# Mutating a minibinder against a Blautia sigma factor

The target is a sigma factor from Blautia, possibly a single domain of it.

Target sequence: MLYHISKSILKNDSDCGDAVQETILKAYEKLPTLKKEKYFRTWITRILINECKGILRKRKMLFHMKNIWTI

Starting binder sequence: SIEDLEAELAELRKELRKAMKEYVKVLKNGNSSAKERDKSFRRLLRIIDEMMDVSEELEEMDEDDEDELAALDDDDN

Computed backbone of the complex, before any changes:
């Protein structure tokens, strides 16, 4: 399920794998803060979306730098 | 029932914490094989998938808590 959600946001399997791995590591650190287990799906999905947004921002910044130098 | 699903999630949370600890331990072990890391990761994903399914079923049954969820878990700004 996490990979499926990440593919709806990201364009390649490598970035999807990175996002899922980071989501799991952050979920491990944040699991004690999950007060009600019934919110698990929404809680872990929020973490995943935030990781995907970070990857997209990084790629957008790298693309911008390349355009400055090539133009 | 809601109580049955909540009890299942509580048990899965315990299993999740154990699987996460094992995965981190396998990652940090310089002697672990790629097969061991992949096996531990896939077990962890199966537990996560099950928890997401049960959590979704509970959210559909318990609409009054949706506003509370939005307020509680949004500290990843």
């Amino acid at each position: 399920m996490l990979y499926h959600i990440s593919k709806s946001i990201l364009k390649n399997d490598s970035d999807c794998g990175d996002a899922v791995q980071e989501t799991i590591l952050k979920a491990y650190e944040k699991l004690p803060t999950l007060k009600k287990e019934k919110y698990f799906r929404t809680w872990i999905t929020r973490i995943l979306i935030n990781e995907c947004k970070g990857i997209l921002r990084k790629r957008k910044m790298l693309f911008h730098m390349k355009n400055i130098w090539t133009i | 029932s809601i109580e049955d699903l909540e009890a299942e999630l509580a048990e899965l949370r315990k299993e999740l914490r154990k699987a996460m600890k094992e995965y981190v331990k396998v990652l940090k072990n310089g002697n672990s094989s790629a097969k061991e890391r992949d096996k531990s990761f896939r077990r962890l994903l199966r537990i996560i998938d099950e928890m997401m399914d049960v959590s979704e079923e509970l959210e559909e049954m318990d609409e009054d808590d949706e506003d509370e969820l939005a307020a509680l878990d949004d500290d990843d700004n």

All structures and changes in binding described here are computed predictions, and none is a laboratory measurement.

## 1. L69Y

L69Y leaves predicted affinity about the same. In binder helix 3, leucine rests against the target's Y39 and T42, while tyrosine keeps only T42, so the larger ring finds no new partner. The starting sequence remains the parent, the best design so far and the one on which mutations are made.

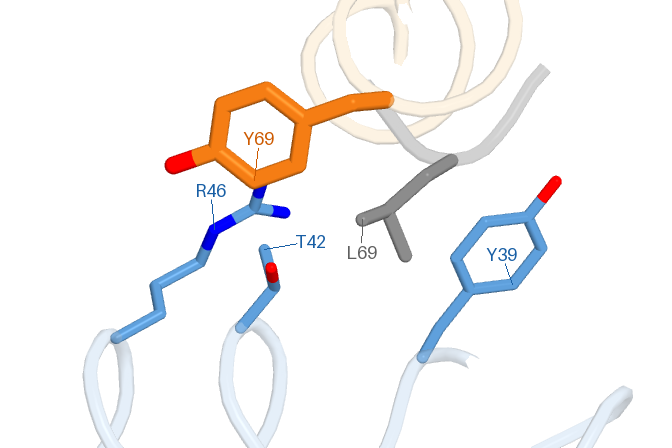
L69Y beside target Y39, T42 and R46, with the old side chain gray, the new one orange and target residues blue. Here and below, any dashes link polar atoms that lie close in one sampled model; the text follows the consensus of the predictions, so the two can differ.

## 2. V24K

V24K is predicted to strengthen binding, and this design becomes the parent. Valine in helix 1 lies against target Y28, which lysine only grazes. Neighboring contacts rearrange: binder L16 trades target F40 for Y28, and binder M20 trades target A27 for L25. Lysine may suit a surface near the acidic target E29, but it forms no salt bridge here, and the contacts leave the gain unexplained.

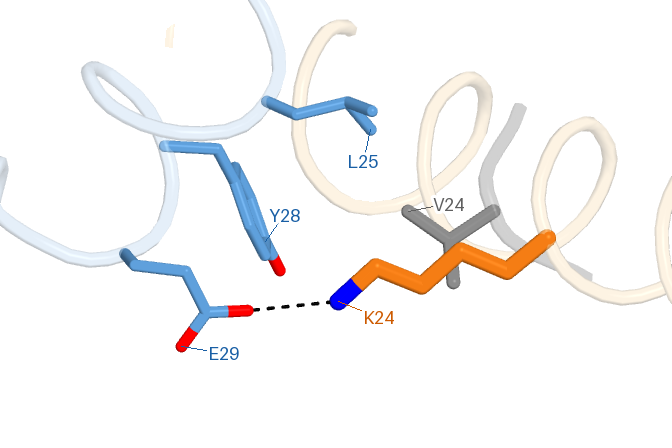
V24K with target L25, Y28 and E29.

## 3. F41W

F41W is predicted to be harmless but no help, and it is not kept. Either ring at this helix 2 position covers the target's V20, Q21 and I24, while binder L44 loses its contact with target I24. The patch appears to accept a larger aromatic group without rewarding it.

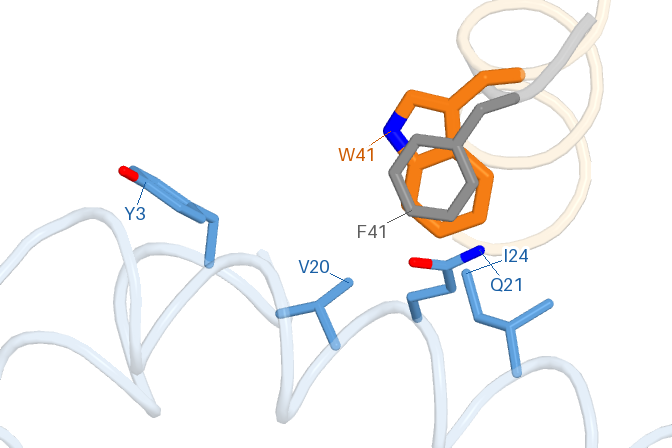
F41W with target Y3, V20, Q21 and I24.

## 4. Y23K, L27F, E56L, E68D

With Y23K, L27F, E56L and E68D, predicted affinity falls, so the parent stands. In helix 1, K23 lacks tyrosine's hydrogen bond to target Q21, and F27 finds no lasting partner. In helix 2, L56 still touches target R41 but cannot form glutamate's salt bridge. The shorter D68 in helix 3 no longer reaches target Y39. The lost polar bonds are plausible causes, though no mutation is isolated.

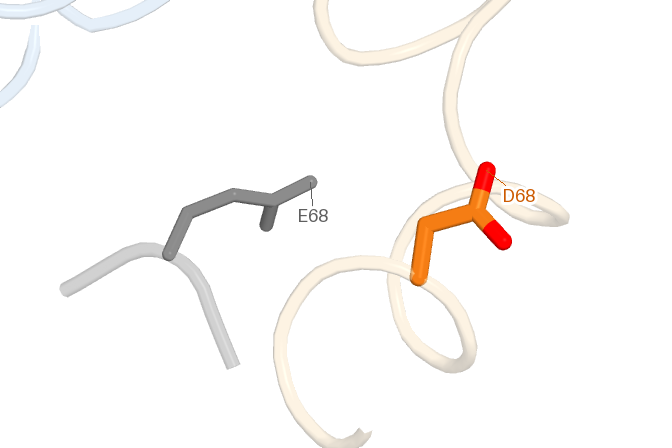
E68D, with the parent overlaid on the new pose and no target residue near enough to show.

## 5. A10S, E22H, L44A, L72A

The design carrying A10S, E22H, L44A and L72A comes out ahead in the prediction, and all four carry forward. In helix 1, position 10 still skims target E37 and position 22 stays off the interface. A44 in helix 2 keeps leucine's contact with target I24, while A72 in helix 3 lets go of target Y39.

The benefit may be indirect: among other shifts, binder R13 gains a hydrogen bond to the backbone of target L34, and binder L16 returns to target F40.

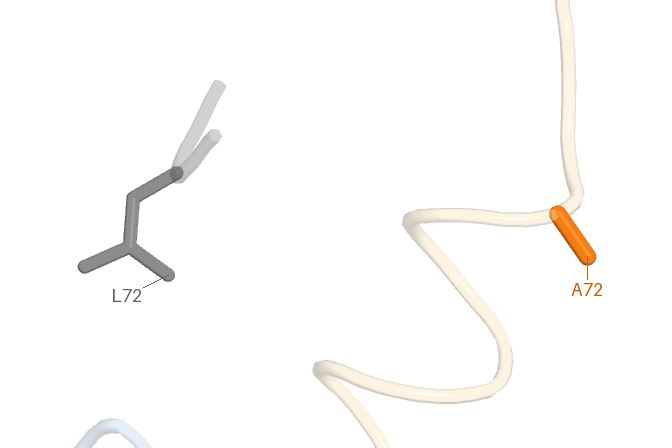
L72A, with the parent superimposed on the new pose and no target residue within drawing range.

## 6. S10K, F41M, M51L, S55D

Together, S10K, F41M, M51L and S55D are predicted to weaken binding, and they are dropped. Binder K10 meets target E37 more fully, and in helix 2, M41 and L51 keep their predecessors' partners. Further along that helix, S55 hydrogen-bonds to the backbone of target K38 and R41. Aspartate bonds to the backbone of Y39 and R41 instead and presses against this stretch. Placing a charge in such close quarters may be costly, but the other mutations could contribute.

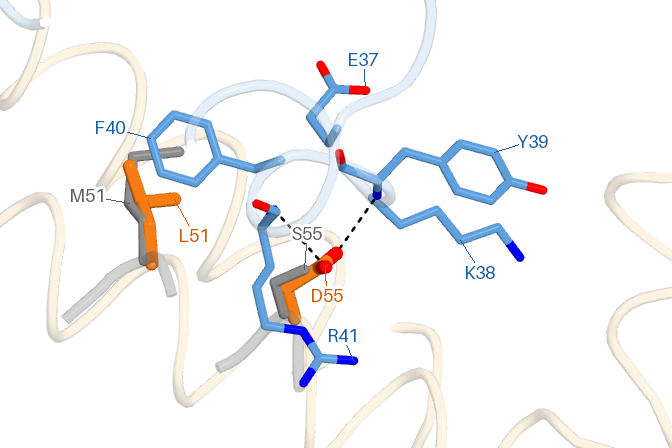
S55D and M51L with target E37, K38, Y39, F40 and R41.

## 7. M20S, K24R

M20S with K24R comes out level in the prediction, leaving the parent in place. Binder M20 spans target I24, A27 and Y28, whereas serine reaches only Y28. In this parent, binder K24 lies along target L25 and Y28 and forms a salt bridge with E29; arginine keeps all but the bridge. Neither methionine's reach nor that bridge seems essential.

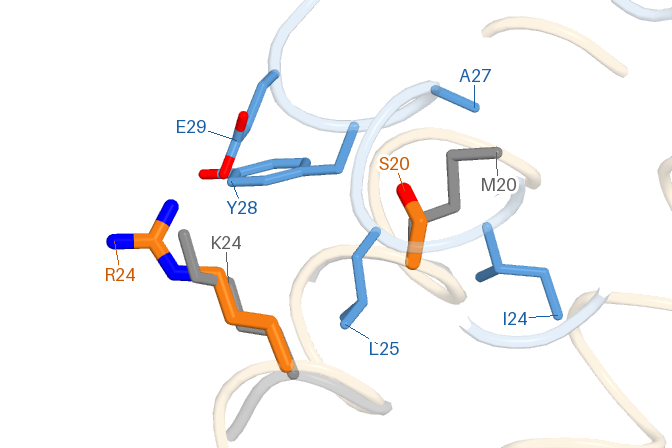
K24R and M20S with target I24, L25, A27, Y28 and E29.

## 8. F41I, S55I, E59N, D62E

Predicted affinity falls sharply with F41I, S55I, E59N and D62E, and none is kept. All lie in helix 2. Binder F41 spreads across target Y3, V20, Q21 and I24, but isoleucine holds only I24. I55 has no hydroxyl for serine's hydrogen bonds to the target backbone, and E62 loses the salt bridge with target K38. N59 does gain a bond to that lysine's backbone.

Binder R13 also loses its bonds to the backbone of target L31 and L34. Loosening several anchors at once probably accounts for the large drop.

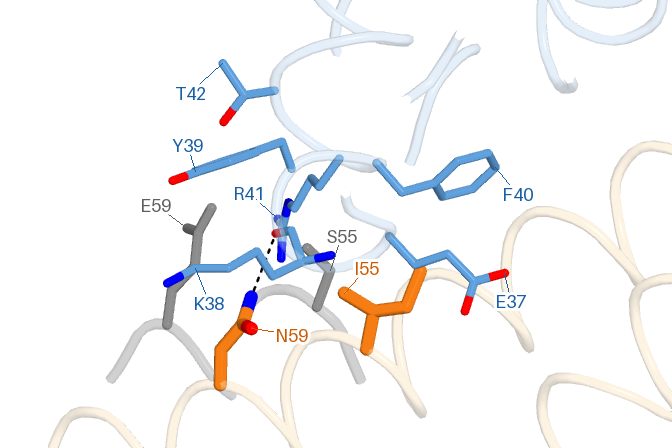
S55I and E59N with the target stretch from E37 to T42.

## 9. R17F

R17F makes no real difference to predicted binding and is set aside. Arginine in helix 1 leans on target L31, and phenylalanine reaches target Y28 as well. An added contact, even between aromatic rings, need not improve a design.

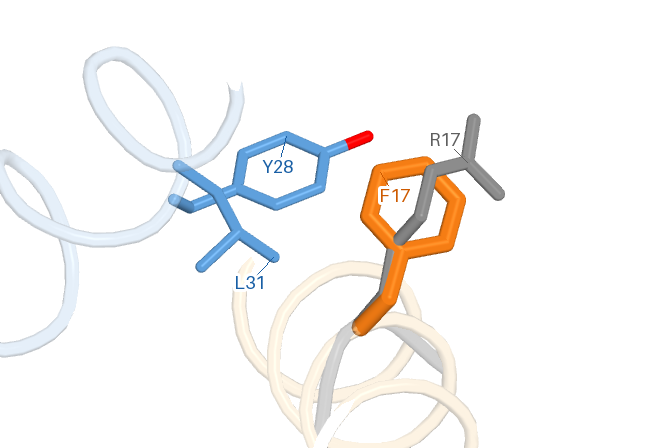
R17F with target Y28 and L31.

## 10. L45M, E56T, E66H, D76A

L45M, E56T, E66H and D76A are jointly predicted to stabilize the complex, giving a new parent. In helix 2, M45 keeps target V20 and I24 and exchanges Y3 for L2, while T56 replaces the salt bridge to target R41 with a hydrogen bond. Binder positions 66, in helix 3, and 76, in the tail, have no lasting contact before or after. Flexible methionine may fit the hydrophobic patch better, although credit belongs to the set.

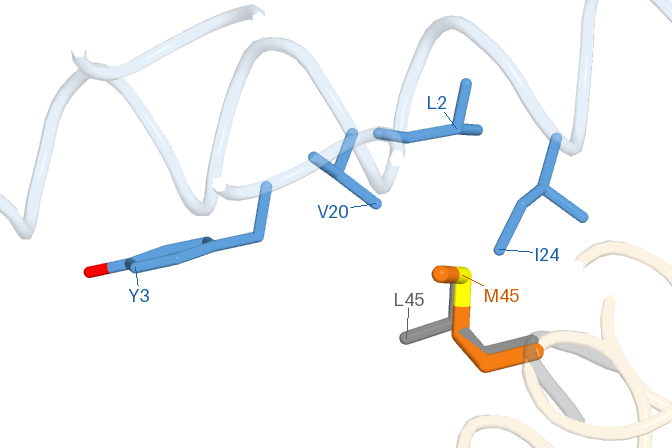
L45M with target L2, Y3, V20 and I24.

## 11. K21R, K24E, M52Q, E59D

The combination of K21R, K24E, M52Q and E59D comes out far behind in the prediction and is discarded. Binder R21 stays on target Y28. E24 reverses a charge, losing target L25 and the salt bridge with E29, which it may now repel. In helix 2, Q52 loses contact with target R41 and sets a polar amide against the hydrophobic L2, F40 and I44. Either change could plausibly outweigh the new salt bridge from binder D59 to target R41.

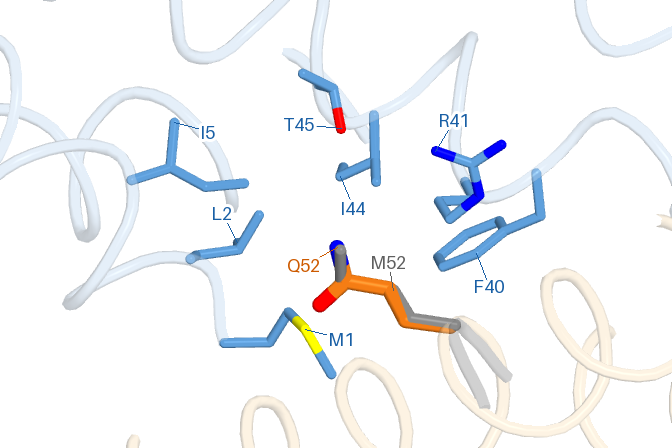
M52Q with target M1, L2, I5, F40, R41, I44 and T45.

## 12. D75S

D75S is predicted to be neutral, so the parent is unchanged. Neither aspartate nor serine at this helix 3 position holds a contact with the target, which fits the lack of effect.

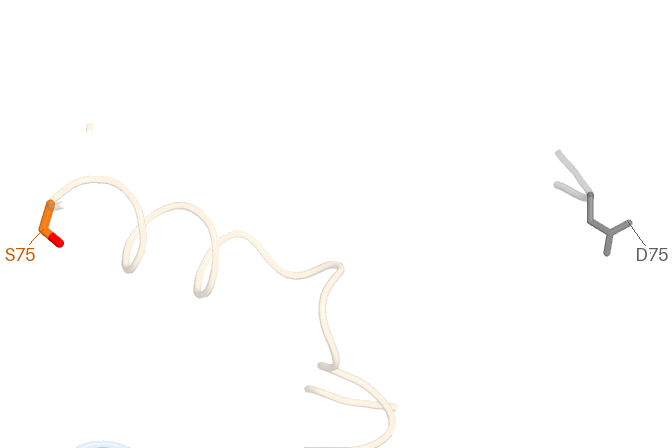
D75S, with the parent laid over the new pose and no target residue close enough to appear.

## 13. M45F

M45F is predicted to be harmful, and methionine stays. The ring keeps target V20 but gives up L2 and I24 for Y3. Since this is a lone mutation, it shows that hydrophobicity is not enough at binder position 45. A flexible chain probably settles between these target residues more easily than a rigid ring.

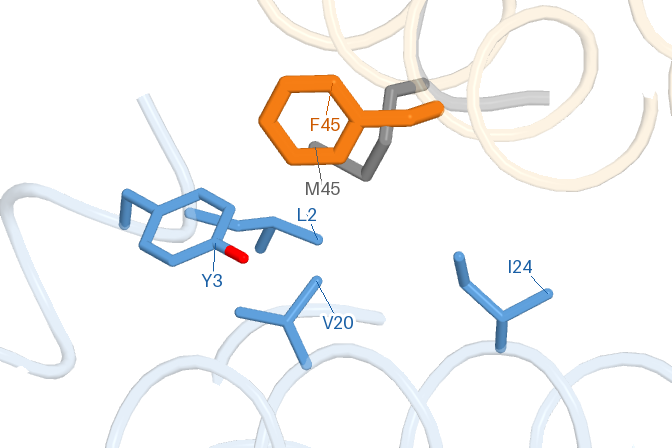
M45F with target L2, Y3, V20 and I24.

## 14. R13L

Predicted affinity holds steady with R13L, which is not adopted. Arginine in helix 1 hydrogen-bonds to the backbone of target L31 and L34 and forms a salt bridge with E37. Leucine simply rests against L34 and E37. Nonpolar contact may compensate, or the polar bonds may be worth little because water competes for them.

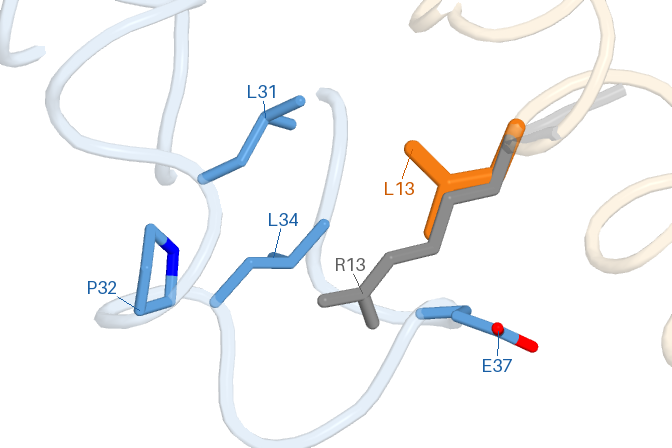
R13L with target L31, P32, L34 and E37.

## 15. R17F, M20A

Pairing R17F with M20A is predicted to be harmless, without displacing the parent. F17 touches target Y28 and L31, as arginine does in this parent. A20 keeps target Y28 and loses I24 and A27, just as serine does in design 7. Binder position 20 again appears to tolerate a small residue.

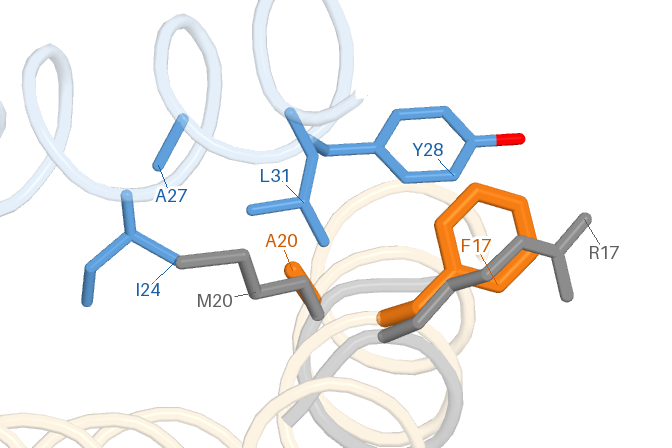
M20A and R17F with target I24, A27, Y28 and L31.

## 16. L9H, R13N, M45Q, L58F

L9H, R13N, M45Q and L58F are predicted to destabilize the complex greatly, and all are dropped. H9 in helix 1 stays on target E37, and F58 in helix 2 adds E37 to its contact with target K38. N13 loses arginine's hydrogen bonds and salt bridge. Q45 loses target L2 and brings a polar group to V20 and I24. The binder also shifts on the target.

Design 13 makes position 45 a reasonable suspect. Asparagine at 13 may matter too, since it lacks the contacts leucine makes in design 14.

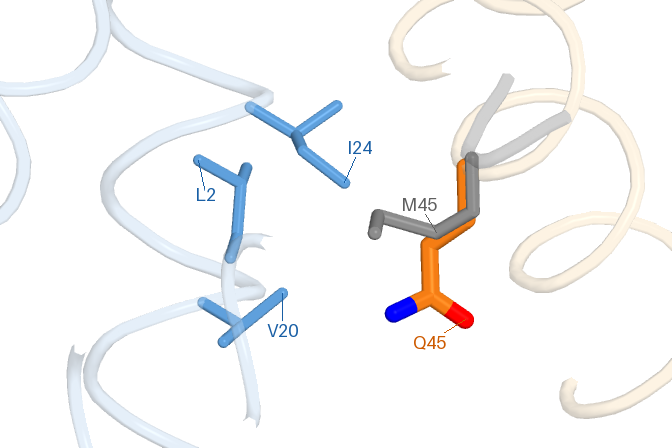
M45Q with target L2, V20 and I24.

## 17. E59V, D75S

With E59V and D75S, predicted affinity rises, and both enter the parent. Binder E59 only brushes target K38, R41 and T42, whereas valine sits against K38, perhaps using the nonpolar part of lysine's side chain. Binder S55 swaps its hydrogen bond to K38 for close packing, and S75 just grazes target T33. Because D75S alone is neutral on the same parent, E59V is the likelier source of the gain.

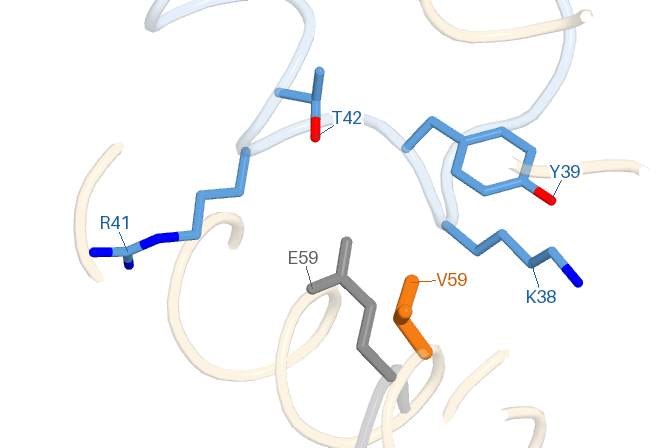
E59V with target K38, Y39, R41 and T42.

## 18. K21W, M52Y, L58I, D65L

K21W, M52Y, L58I and D65L come out behind in the prediction, so the parent is retained. Binder W21 and I58 keep target Y28 and K38, respectively. Y52 holds target M1 and R41 and picks up I5, but leaves the hydrophobic L2, F40 and I44. L65, in the loop after helix 2, loses aspartate's salt bridge to target K38. Either loss could explain the decline.

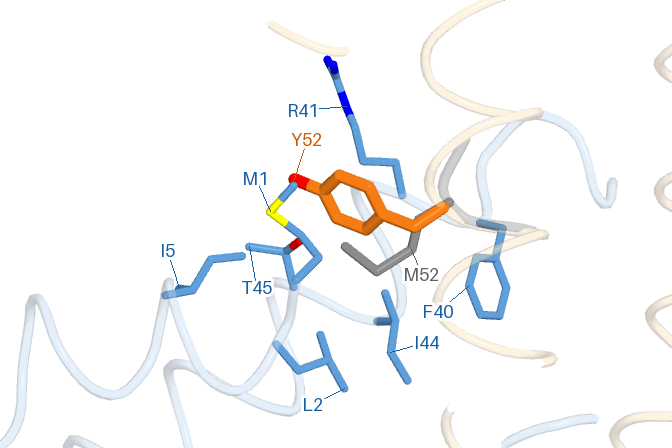
M52Y with target M1, L2, I5, F40, R41, I44 and T45.

## What the predictions favor

Design 17 is the best overall and is predicted to bind far better than the start. It carries A10S, E22H, V24K, L44A, L45M, E56T, E59V, E66H, L72A, D75S and D76A.

Final binder sequence: SIEDLEAELSELRKELRKAMKHYKKVLKNGNSSAKERDKSFRRAMRIIDEMMDVSTELVEMDEDDHDELAAADDSAN

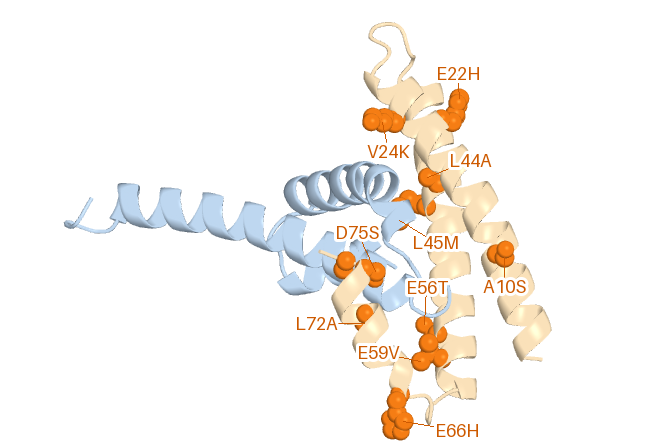
The final complex, with the target pale blue, the binder pale orange and side chains that differ from the start as orange spheres.

The predictions favor a hydrophobic face on binder helix 2, where F41, M45, I48, M51 and M52 cover target L2, V20, I24, F40 and I44. Methionine is preferred to phenylalanine at 45, and position 41 accepts phenylalanine or tryptophan. Glutamine or an aromatic ring at 45 or 52 looks best avoided, although only M45F is tested alone.

Around target K38, the favored binder has a small S55 bonded to the nearby backbone, nonpolar L58 and V59 against the lysine, and acidic D62 and D65 pairing with its charge. Designs that enlarge position 55 or lose either salt bridge come out behind, always alongside other mutations.

On helix 1, the favored design keeps Y23 hydrogen-bonded to target Q21 and a long, basic side chain at 24 near target L25, Y28 and E29; glutamate there appears only in a much poorer design. Binder positions 13, 17 and 20 are more forgiving, accepting leucine, phenylalanine and a small residue, respectively, with little change in predicted affinity.